Designing a minibinder against a SWIM-type domain protein from Caldisphaera

A tyrosine on a loop of the target, with a proline next to it, offers a binder both an aromatic ring to lie against and a hydroxyl for hydrogen bonding. The target is a SWIM-type domain-containing protein from Caldisphaera, possibly one domain of it, and the binder is a helical chain of 69 residues. All structures and outcomes here are computed, and none has been checked by experiment.

Target sequence: MLSNSKENQKIYEINENSFIEIPSSWSKRVNEIGLSNRFILISKYPELWVYMGKHGDHLILSSKGSPLYCSCKGFRMQIEKRTYKGCSHTYALKIAIKSNRFRDLSGKITISDLNKIIEEIMEMDYSSYLREILVKHEIS

Starting binder sequence: DDEASRRARRLVRRAKRELEEYLEENGDADDEFIRFMLDFLDEMDSSSSDIIRYGVMARILLRILERLR

Predicted starting complex, target first:
Amino acid sequence: MLSNSKENQKIYEINENSFIEIPSSWSKRVNEIGLSNRFILISKYPELWVYMGKHGDHLILSSKGSPLYCSCKGFRMQIEKRTYKGCSHTYALKIAIKSNRFRDLSGKITISDLNKIIEEIMEMDYSSYLREILVKHEIS
Amino acid sequence: DDEASRRARRLVRRAKRELEEYLEENGDADDEFIRFMLDFLDEMDSSSSDIIRYGVMARILLRILERLR
Repeated sequence: MLSNSKENQKIYEINENSFIEIPSSWSKRVNEIGLSNRFILISKYPELWVYMGKHGDHLILSSKGSPLYCSCKGFRMQIEKRTYKGCSHTYALKIAIKSNRFRDLSGKITISDLNKIIEEIMEMDYSSYLREILVKHEIS
Repeated sequence: DDEASRRARRLVRRAKRELEEYLEENGDADDEFIRFMLDFLDEMDSSSSDIIRYGVMARILLRILERLR
């Protein structure tokens, strides 16, 4: 009996504010990213996530767990072309949320911290400040 | 009720103005990204909630709009 393959497909396809389609070639990548424990919730209102990738950080804006924007280059190109298919990070976030594979910093940082993280990611695709905060709170 | 609140209010007004200009130039009501931006603007207009948090939302919106230009 196959136990989990249909749930994985449903997870990355269910999007109330939907992007048009999920390319079939993304399913492995989406699952790897979603289970990677690289998602950090940095704010509950507005709902903001960071994906801490090996090649850069991405800011994800969402509403009630439904991703609406990602700062990665792939999503930016879709905005420019008005195709809005989403990116692997936005689909993977749904998996991370449902699997509880994320860290929650939203109650542990100030607005000043939040703004600095946002500025670093939007400007440089990397937040060293976020990493400093994670180390401080994980040790404490 | 201090400088942080006044700065947040300025950011919200600026973001609202720039979003309205963007929508006038690019207004396609069926565009899901445009619909998200309209919802974002409506939330800022209709809320009596923490202006500081709306300043965060406004900052993000302004950065998104910069990347679209």

The binder's second helix runs past target L68, L61 and the tyrosine, Y45. Its third helix reaches from Y45 and P46 along the target helix that carries I111, N115, E119 and M122. Each trial is compared with the reference, the best design up to that point.

Trial 1. With I52→R and I64→K, predicted binding is about the same, and the reference stays. Both third-helix residues keep their partners, R52 against target I111 and K64 against target Y69, probably because their long carbon stems can stand in for isoleucine. R52 adds a hydrogen bond to target S112. The binder also shifts, moving its F33 from target I79 and Y84 to L61 and L68, so gains and losses may cancel.

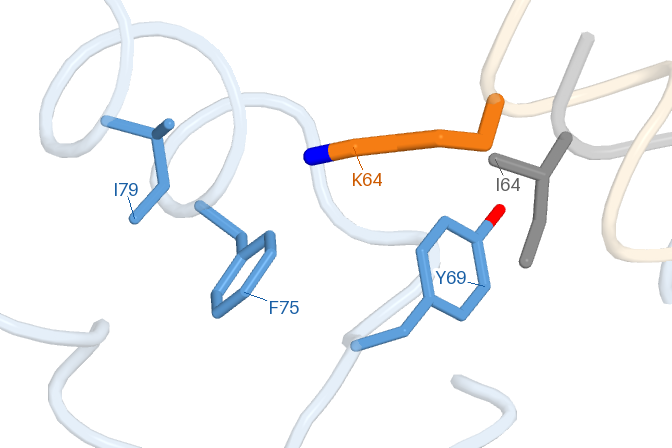
Binder I64→K beside target Y69, F75 and I79, with the old side chain in gray, the new one in orange and target residues in blue. In every panel, a dashed line is a polar contact in that particular model; the description keeps to bonds found in a majority of the models.

Trial 2. The pair F36→Y and V56→A is predicted to weaken binding and is dropped. In the reference, binder F36 lies on target L61 and L68, while V56 sits among target P46, I111 and L114. The variant cannot be placed reliably. A hydroxyl among leucines and a gap left by alanine are both plausible costs.

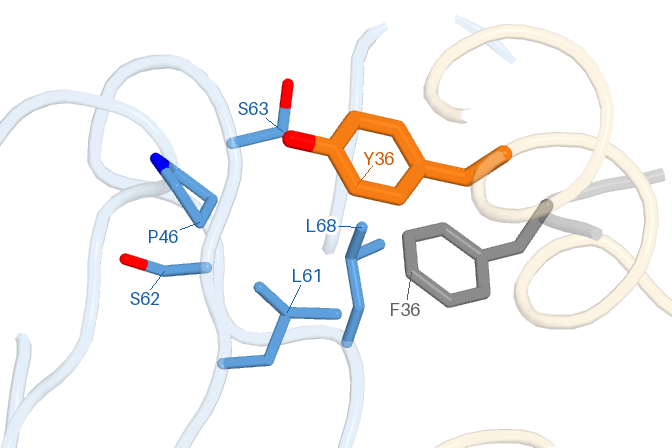
Binder F36→Y with target P46, L61, S62, S63 and L68.

Trial 3. Combining R59→K with R67→V is expected to reduce affinity. Binder R59 forms a salt bridge with target E119 and a hydrogen bond with N115, and binder R67 hydrogen-bonds to the backbone of target S71 and M122. Lysine keeps the charge with less reach, while valine's side chain cannot hydrogen-bond at all. No dependable model of the complex emerges, and either change could be responsible.

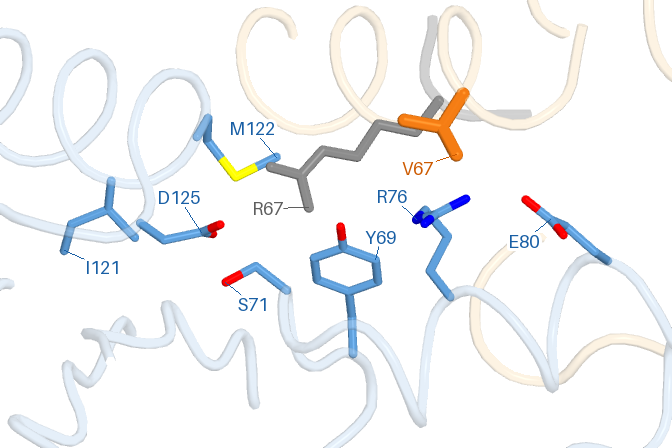
Binder R67→V, laid onto the earlier pose, near target S71, R76 and M122.

Trial 4. Predicted binding is weaker with E32→W and E43→W. On the second helix, binder E32 only grazes target N17 and S18, whereas E43 hydrogen-bonds to target Y45. The variant's position on the target is uncertain. Losing that bond may matter, as may the bulk of two tryptophans.

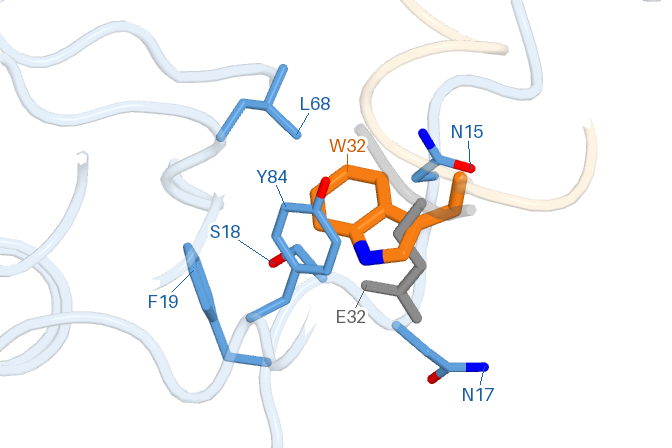
Binder E32→W near target N17, S18, L68 and Y84.

Trial 5. R59→E alone is predicted to weaken binding greatly. The mutation replaces the binder's salt-bridge partner for target E119 with another acid, and no reliable binding arrangement is found. Repulsion between the two carboxylates is the likely explanation.

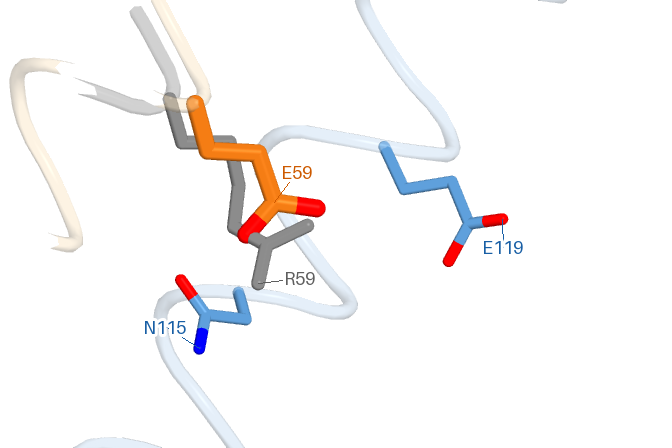
Binder R59→E with target N115 and E119.

Trial 6. With E32→L and F33→L, the design is predicted to bind much more tightly and becomes the reference. Binder position 33 leaves target I79 and Y84 for L68 and Y69, while L32 only brushes target Y12, E13 and L68. As the binder shifts, its F36 gains target P46 and its F40 gains Y45 and P46, although some packing elsewhere is lost. The benefit may come from reseating the second helix, but it cannot be assigned to either leucine alone.

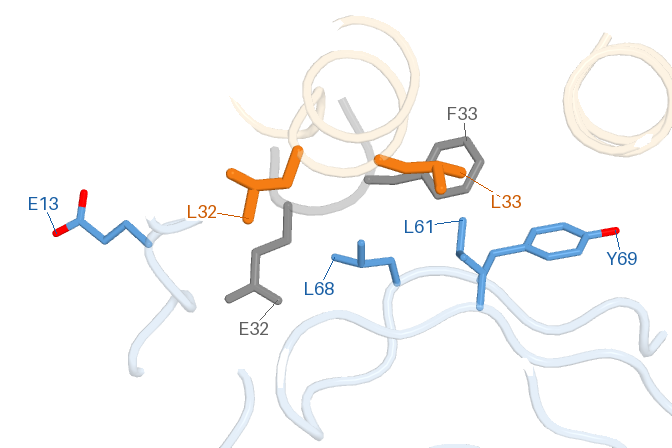
Binder F33→L and E32→L near target E13, L61, L68 and Y69, with the old binder laid onto the new pose.

Trial 7. A29→E leaves predicted binding essentially unchanged and is not kept. This residue lies in the binder loop before the second helix and makes no lasting contact with the target in either form, which probably explains why the added charge is tolerated.

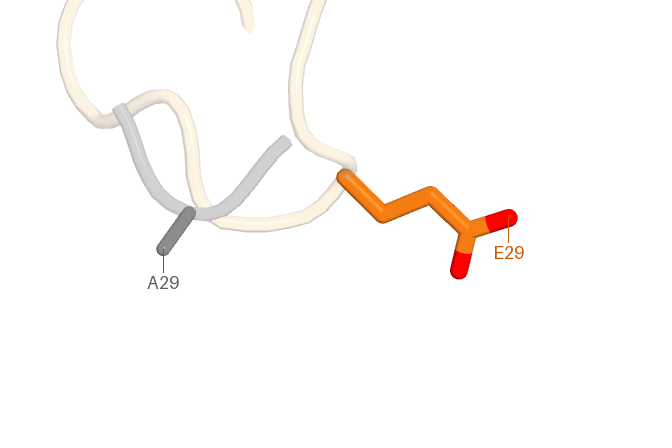
Binder A29→E, with the old binder laid onto the new pose and no target residue close enough to draw.

Trial 8. The single mutation R67→Q is expected to reduce affinity sharply. Binder R67 rests on target M122 and bonds to the backbone of S71 and M122, despite the nearby positive charge of target R76. Glutamine instead hydrogen-bonds to target Y69 and lies against R76, and packing is lost at binder F36, V56 and L68. Arginine's backbone bonds appear to be worth more than relief from the like charge.

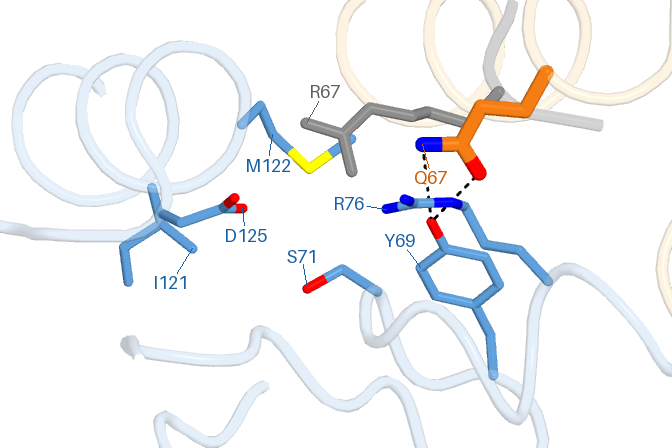
Binder R67→Q among target Y69, S71, R76 and M122.

Trial 9. Predicted binding is far weaker after D39→A and R63→H. Binder D39 hydrogen-bonds to target Y12, and binder R63 forms a salt bridge with target E123. Alanine cannot make the first bond, and the shorter, mostly neutral histidine is a poor substitute in the second. Modelling yields no trustworthy complex, and the two effects cannot be separated.

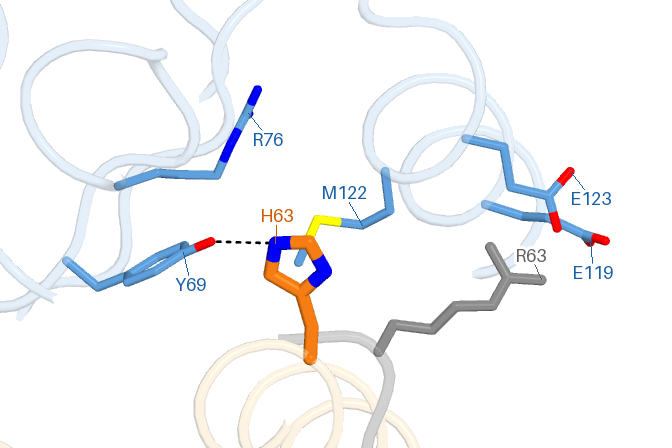
Binder R63→H near target E119, M122 and E123.

Trial 10. F36→L is predicted to make the design bind far more weakly. In the reference, this binder ring touches target Y12, P46, L61, S63 and L68. With leucine, the binder has no well-defined placement. Since leucine is also hydrophobic, the pocket seems to need the size and flat shape of phenylalanine.

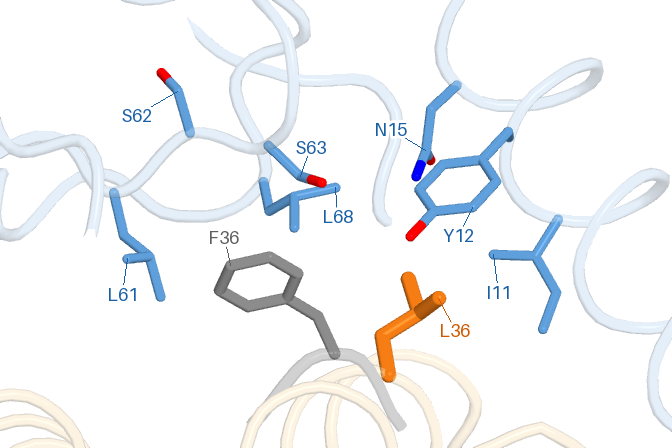
Binder F36→L with target Y12, L61, S63 and L68.

Trial 11. Together, F40→M and R53→A are expected to reduce affinity substantially. Binder F40 covers target Y45 and P46, while binder R53 bonds to the Y45 backbone and leans on target I111. The variant cannot be docked with confidence, perhaps because both mutations withdraw support from the same target loop.

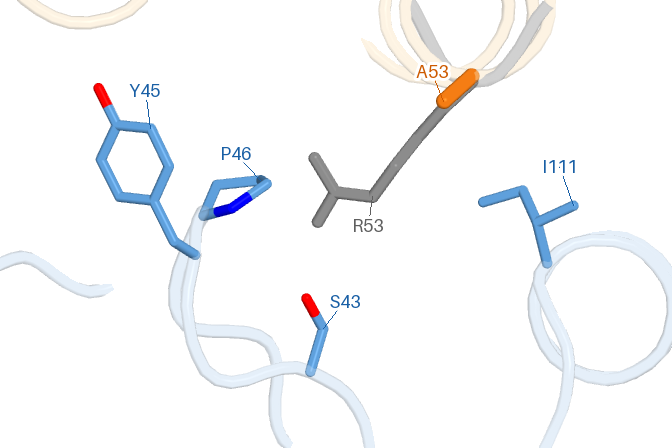
Binder R53→A, laid onto the earlier pose, near target S43, Y45, P46 and I111.

Trial 12. When F40→M is paired with R59→K, predicted binding is much weaker. Methionine lacks the ring that covers target Y45 and P46, and lysine may not bridge target N115 and E119 as binder R59 does. The bound arrangement is again uncertain. Each mutation has now appeared in two unfavorable pairs, but neither has been tested alone.

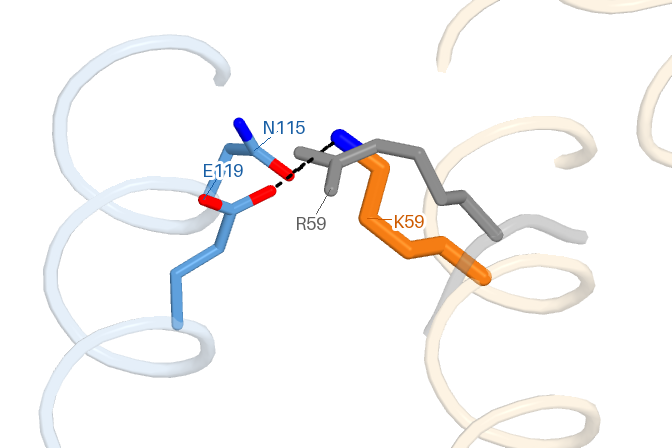
Binder R59→K with target N115 and E119.

Trial 13. R63→N is predicted to weaken binding severely. Asparagine is short and neutral, so it cannot replace the binder's salt bridge to target E123, and no convincing complex is obtained. This suggests that R63→H could have been enough to explain trial 9.

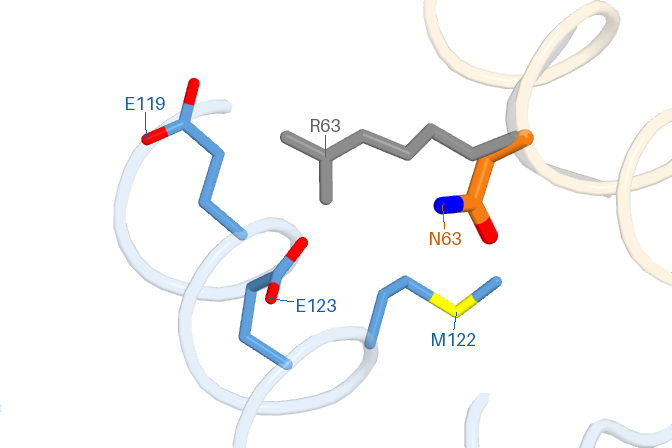
Binder R63→N, laid onto the earlier pose, near target E119, M122 and E123.

Trial 14. A design with F36→R and L65→I is predicted to bind much more weakly. Binder R36 keeps only target L68 from the pocket and hydrogen-bonds to target N15. The binder shifts, and its E43 and R53 lose their bonds to target Y45. Binder position 65 has no stable target contact in either form, so the lost ring is the likelier cause, though an effect on the binder's fold is possible.

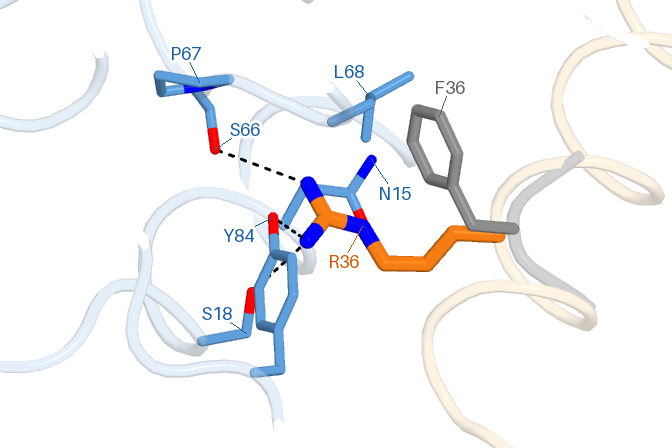
Binder F36→R near target N15, S18 and L68, with the old binder laid onto the new pose.

Trial 15. S48→G is expected to enhance affinity and is carried into the reference. Neither residue makes sustained contact with the target, and binder R59 even loses its hydrogen bond to target N115, so the contacts do not explain the gain. Glycine may ease the turn between the binder's second and third helices.

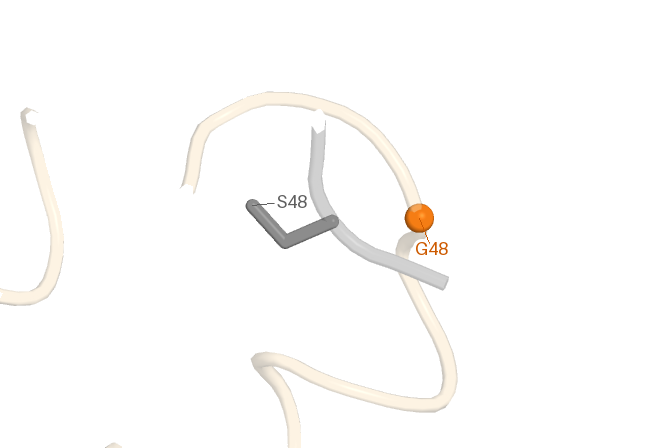
Binder S48→G, with no target residue close enough to draw.

Trial 16. With F36→Q and R67→Q, predicted binding is far weaker. Binder Q36 retains only a glancing touch on target L68, and Q67 trades the backbone bonds at target S71 and M122 for a bond to Y69. The binder moves, and its F40 leaves target Y45. R67→Q was already costly alone, so the share due to F36→Q is unknown.

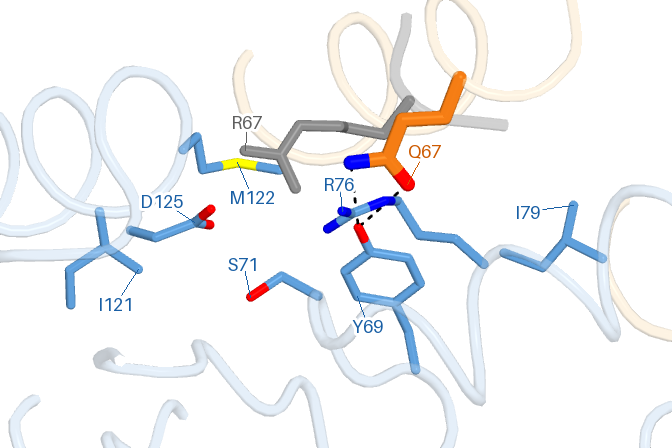
Binder R67→Q with target Y69, S71, R76 and M122.

Trial 17. D30→K and M57→A together are expected to reduce affinity greatly. Binder D30 is a loop residue with no regular target partner, whereas M57 fits against target P46 and L114. The variant's placement is unreliable. A cavity at position 57 is the more obvious explanation, but the charge reversal may contribute.

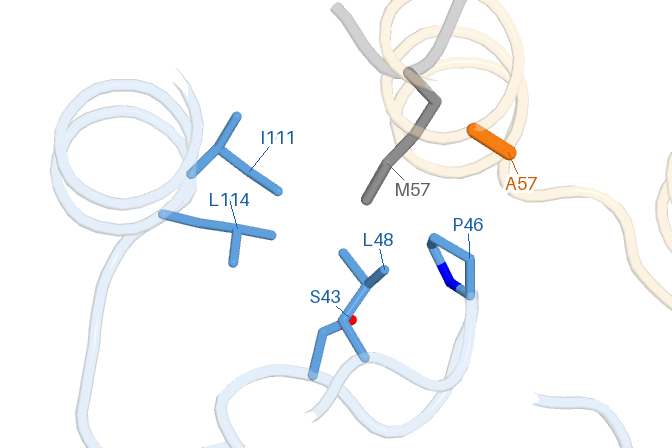
Binder M57→A near target P46, L48, I111 and L114.

Trial 18. Predicted binding is much weaker with N26→Y and L33→I. On the binder's first helix, N26 hydrogen-bonds to target R82 through both backbone and side chain, while tyrosine scarcely reaches it. Isoleucine at binder position 33 keeps target L68 but loses Y69, possibly because it branches closer to the backbone. Either loss could matter.

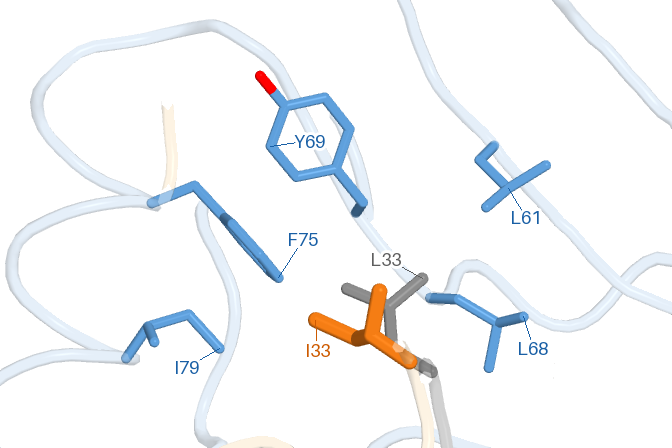
Binder L33→I with target L61, L68, Y69 and I79.

Trial 19. The pair F40→Y and E43→D is predicted to strengthen binding and joins the reference. Binder Y40 still covers target Y45 and P46, and D43 still hydrogen-bonds to Y45. Elsewhere, binder M57 gains target L48, and binder R67 is no longer close to the like charge of target R76. A subtly better fit may be responsible, with neither mutation isolated.

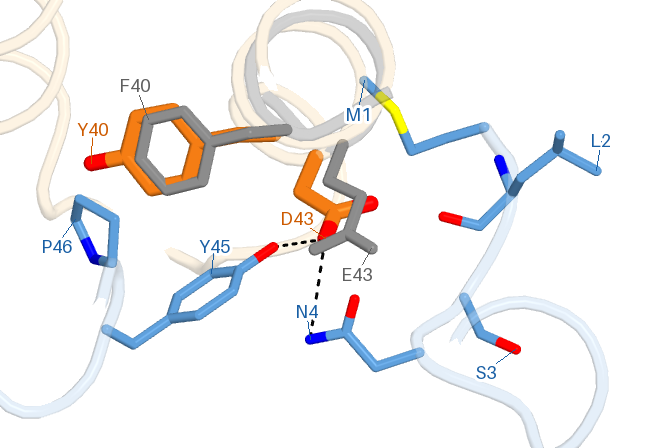
Binder F40→Y and E43→D near target Y45, P46 and the N-terminal residues M1 to N4.

The best design overall is that of trial 19, carrying E32→L, F33→L, F40→Y, E43→D and S48→G. Its interface is modelled with confidence, and it is predicted to bind much more tightly than the starting design.

Final binder sequence: DDEASRRARRLVRRAKRELEEYLEENGDADDLLIRFMLDYLDDMDSSGSDIIRYGVMARILLRILERLR

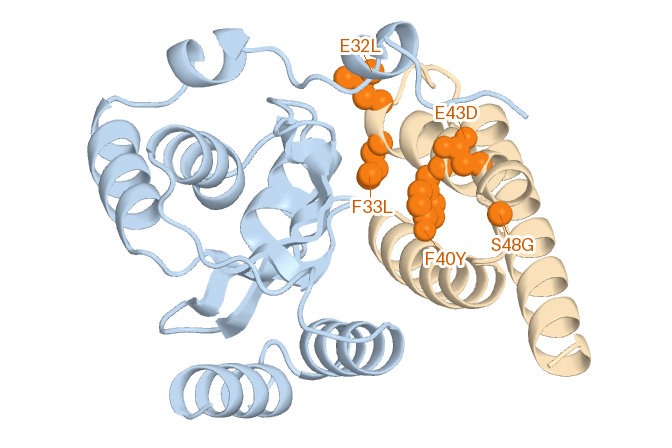
The final complex, with the target in pale blue, the binder in pale orange and side chains that differ from the start as orange spheres.

Against this target, the predictions favor a hydrophobic center edged by long basic side chains. Single mutations give the clearest guidance: binder position 36 needs phenylalanine in the pocket of target Y12, P46, L61 and L68, while arginines suit 59 near target E119, 63 opposite E123, and 67 against the backbone of S71 and M122. Glycine is favored at binder position 48, away from the interface.

Paired mutations give less certain support for binder leucines at 32 and 33, an aromatic ring at 40 over target Y45 and P46, an acid at 43 bonded to Y45, and methionine at 57. The predictions argue against removing the ring at binder position 36, placing an acid opposite target E119, or replacing R63 and R67 with shorter, neutral side chains.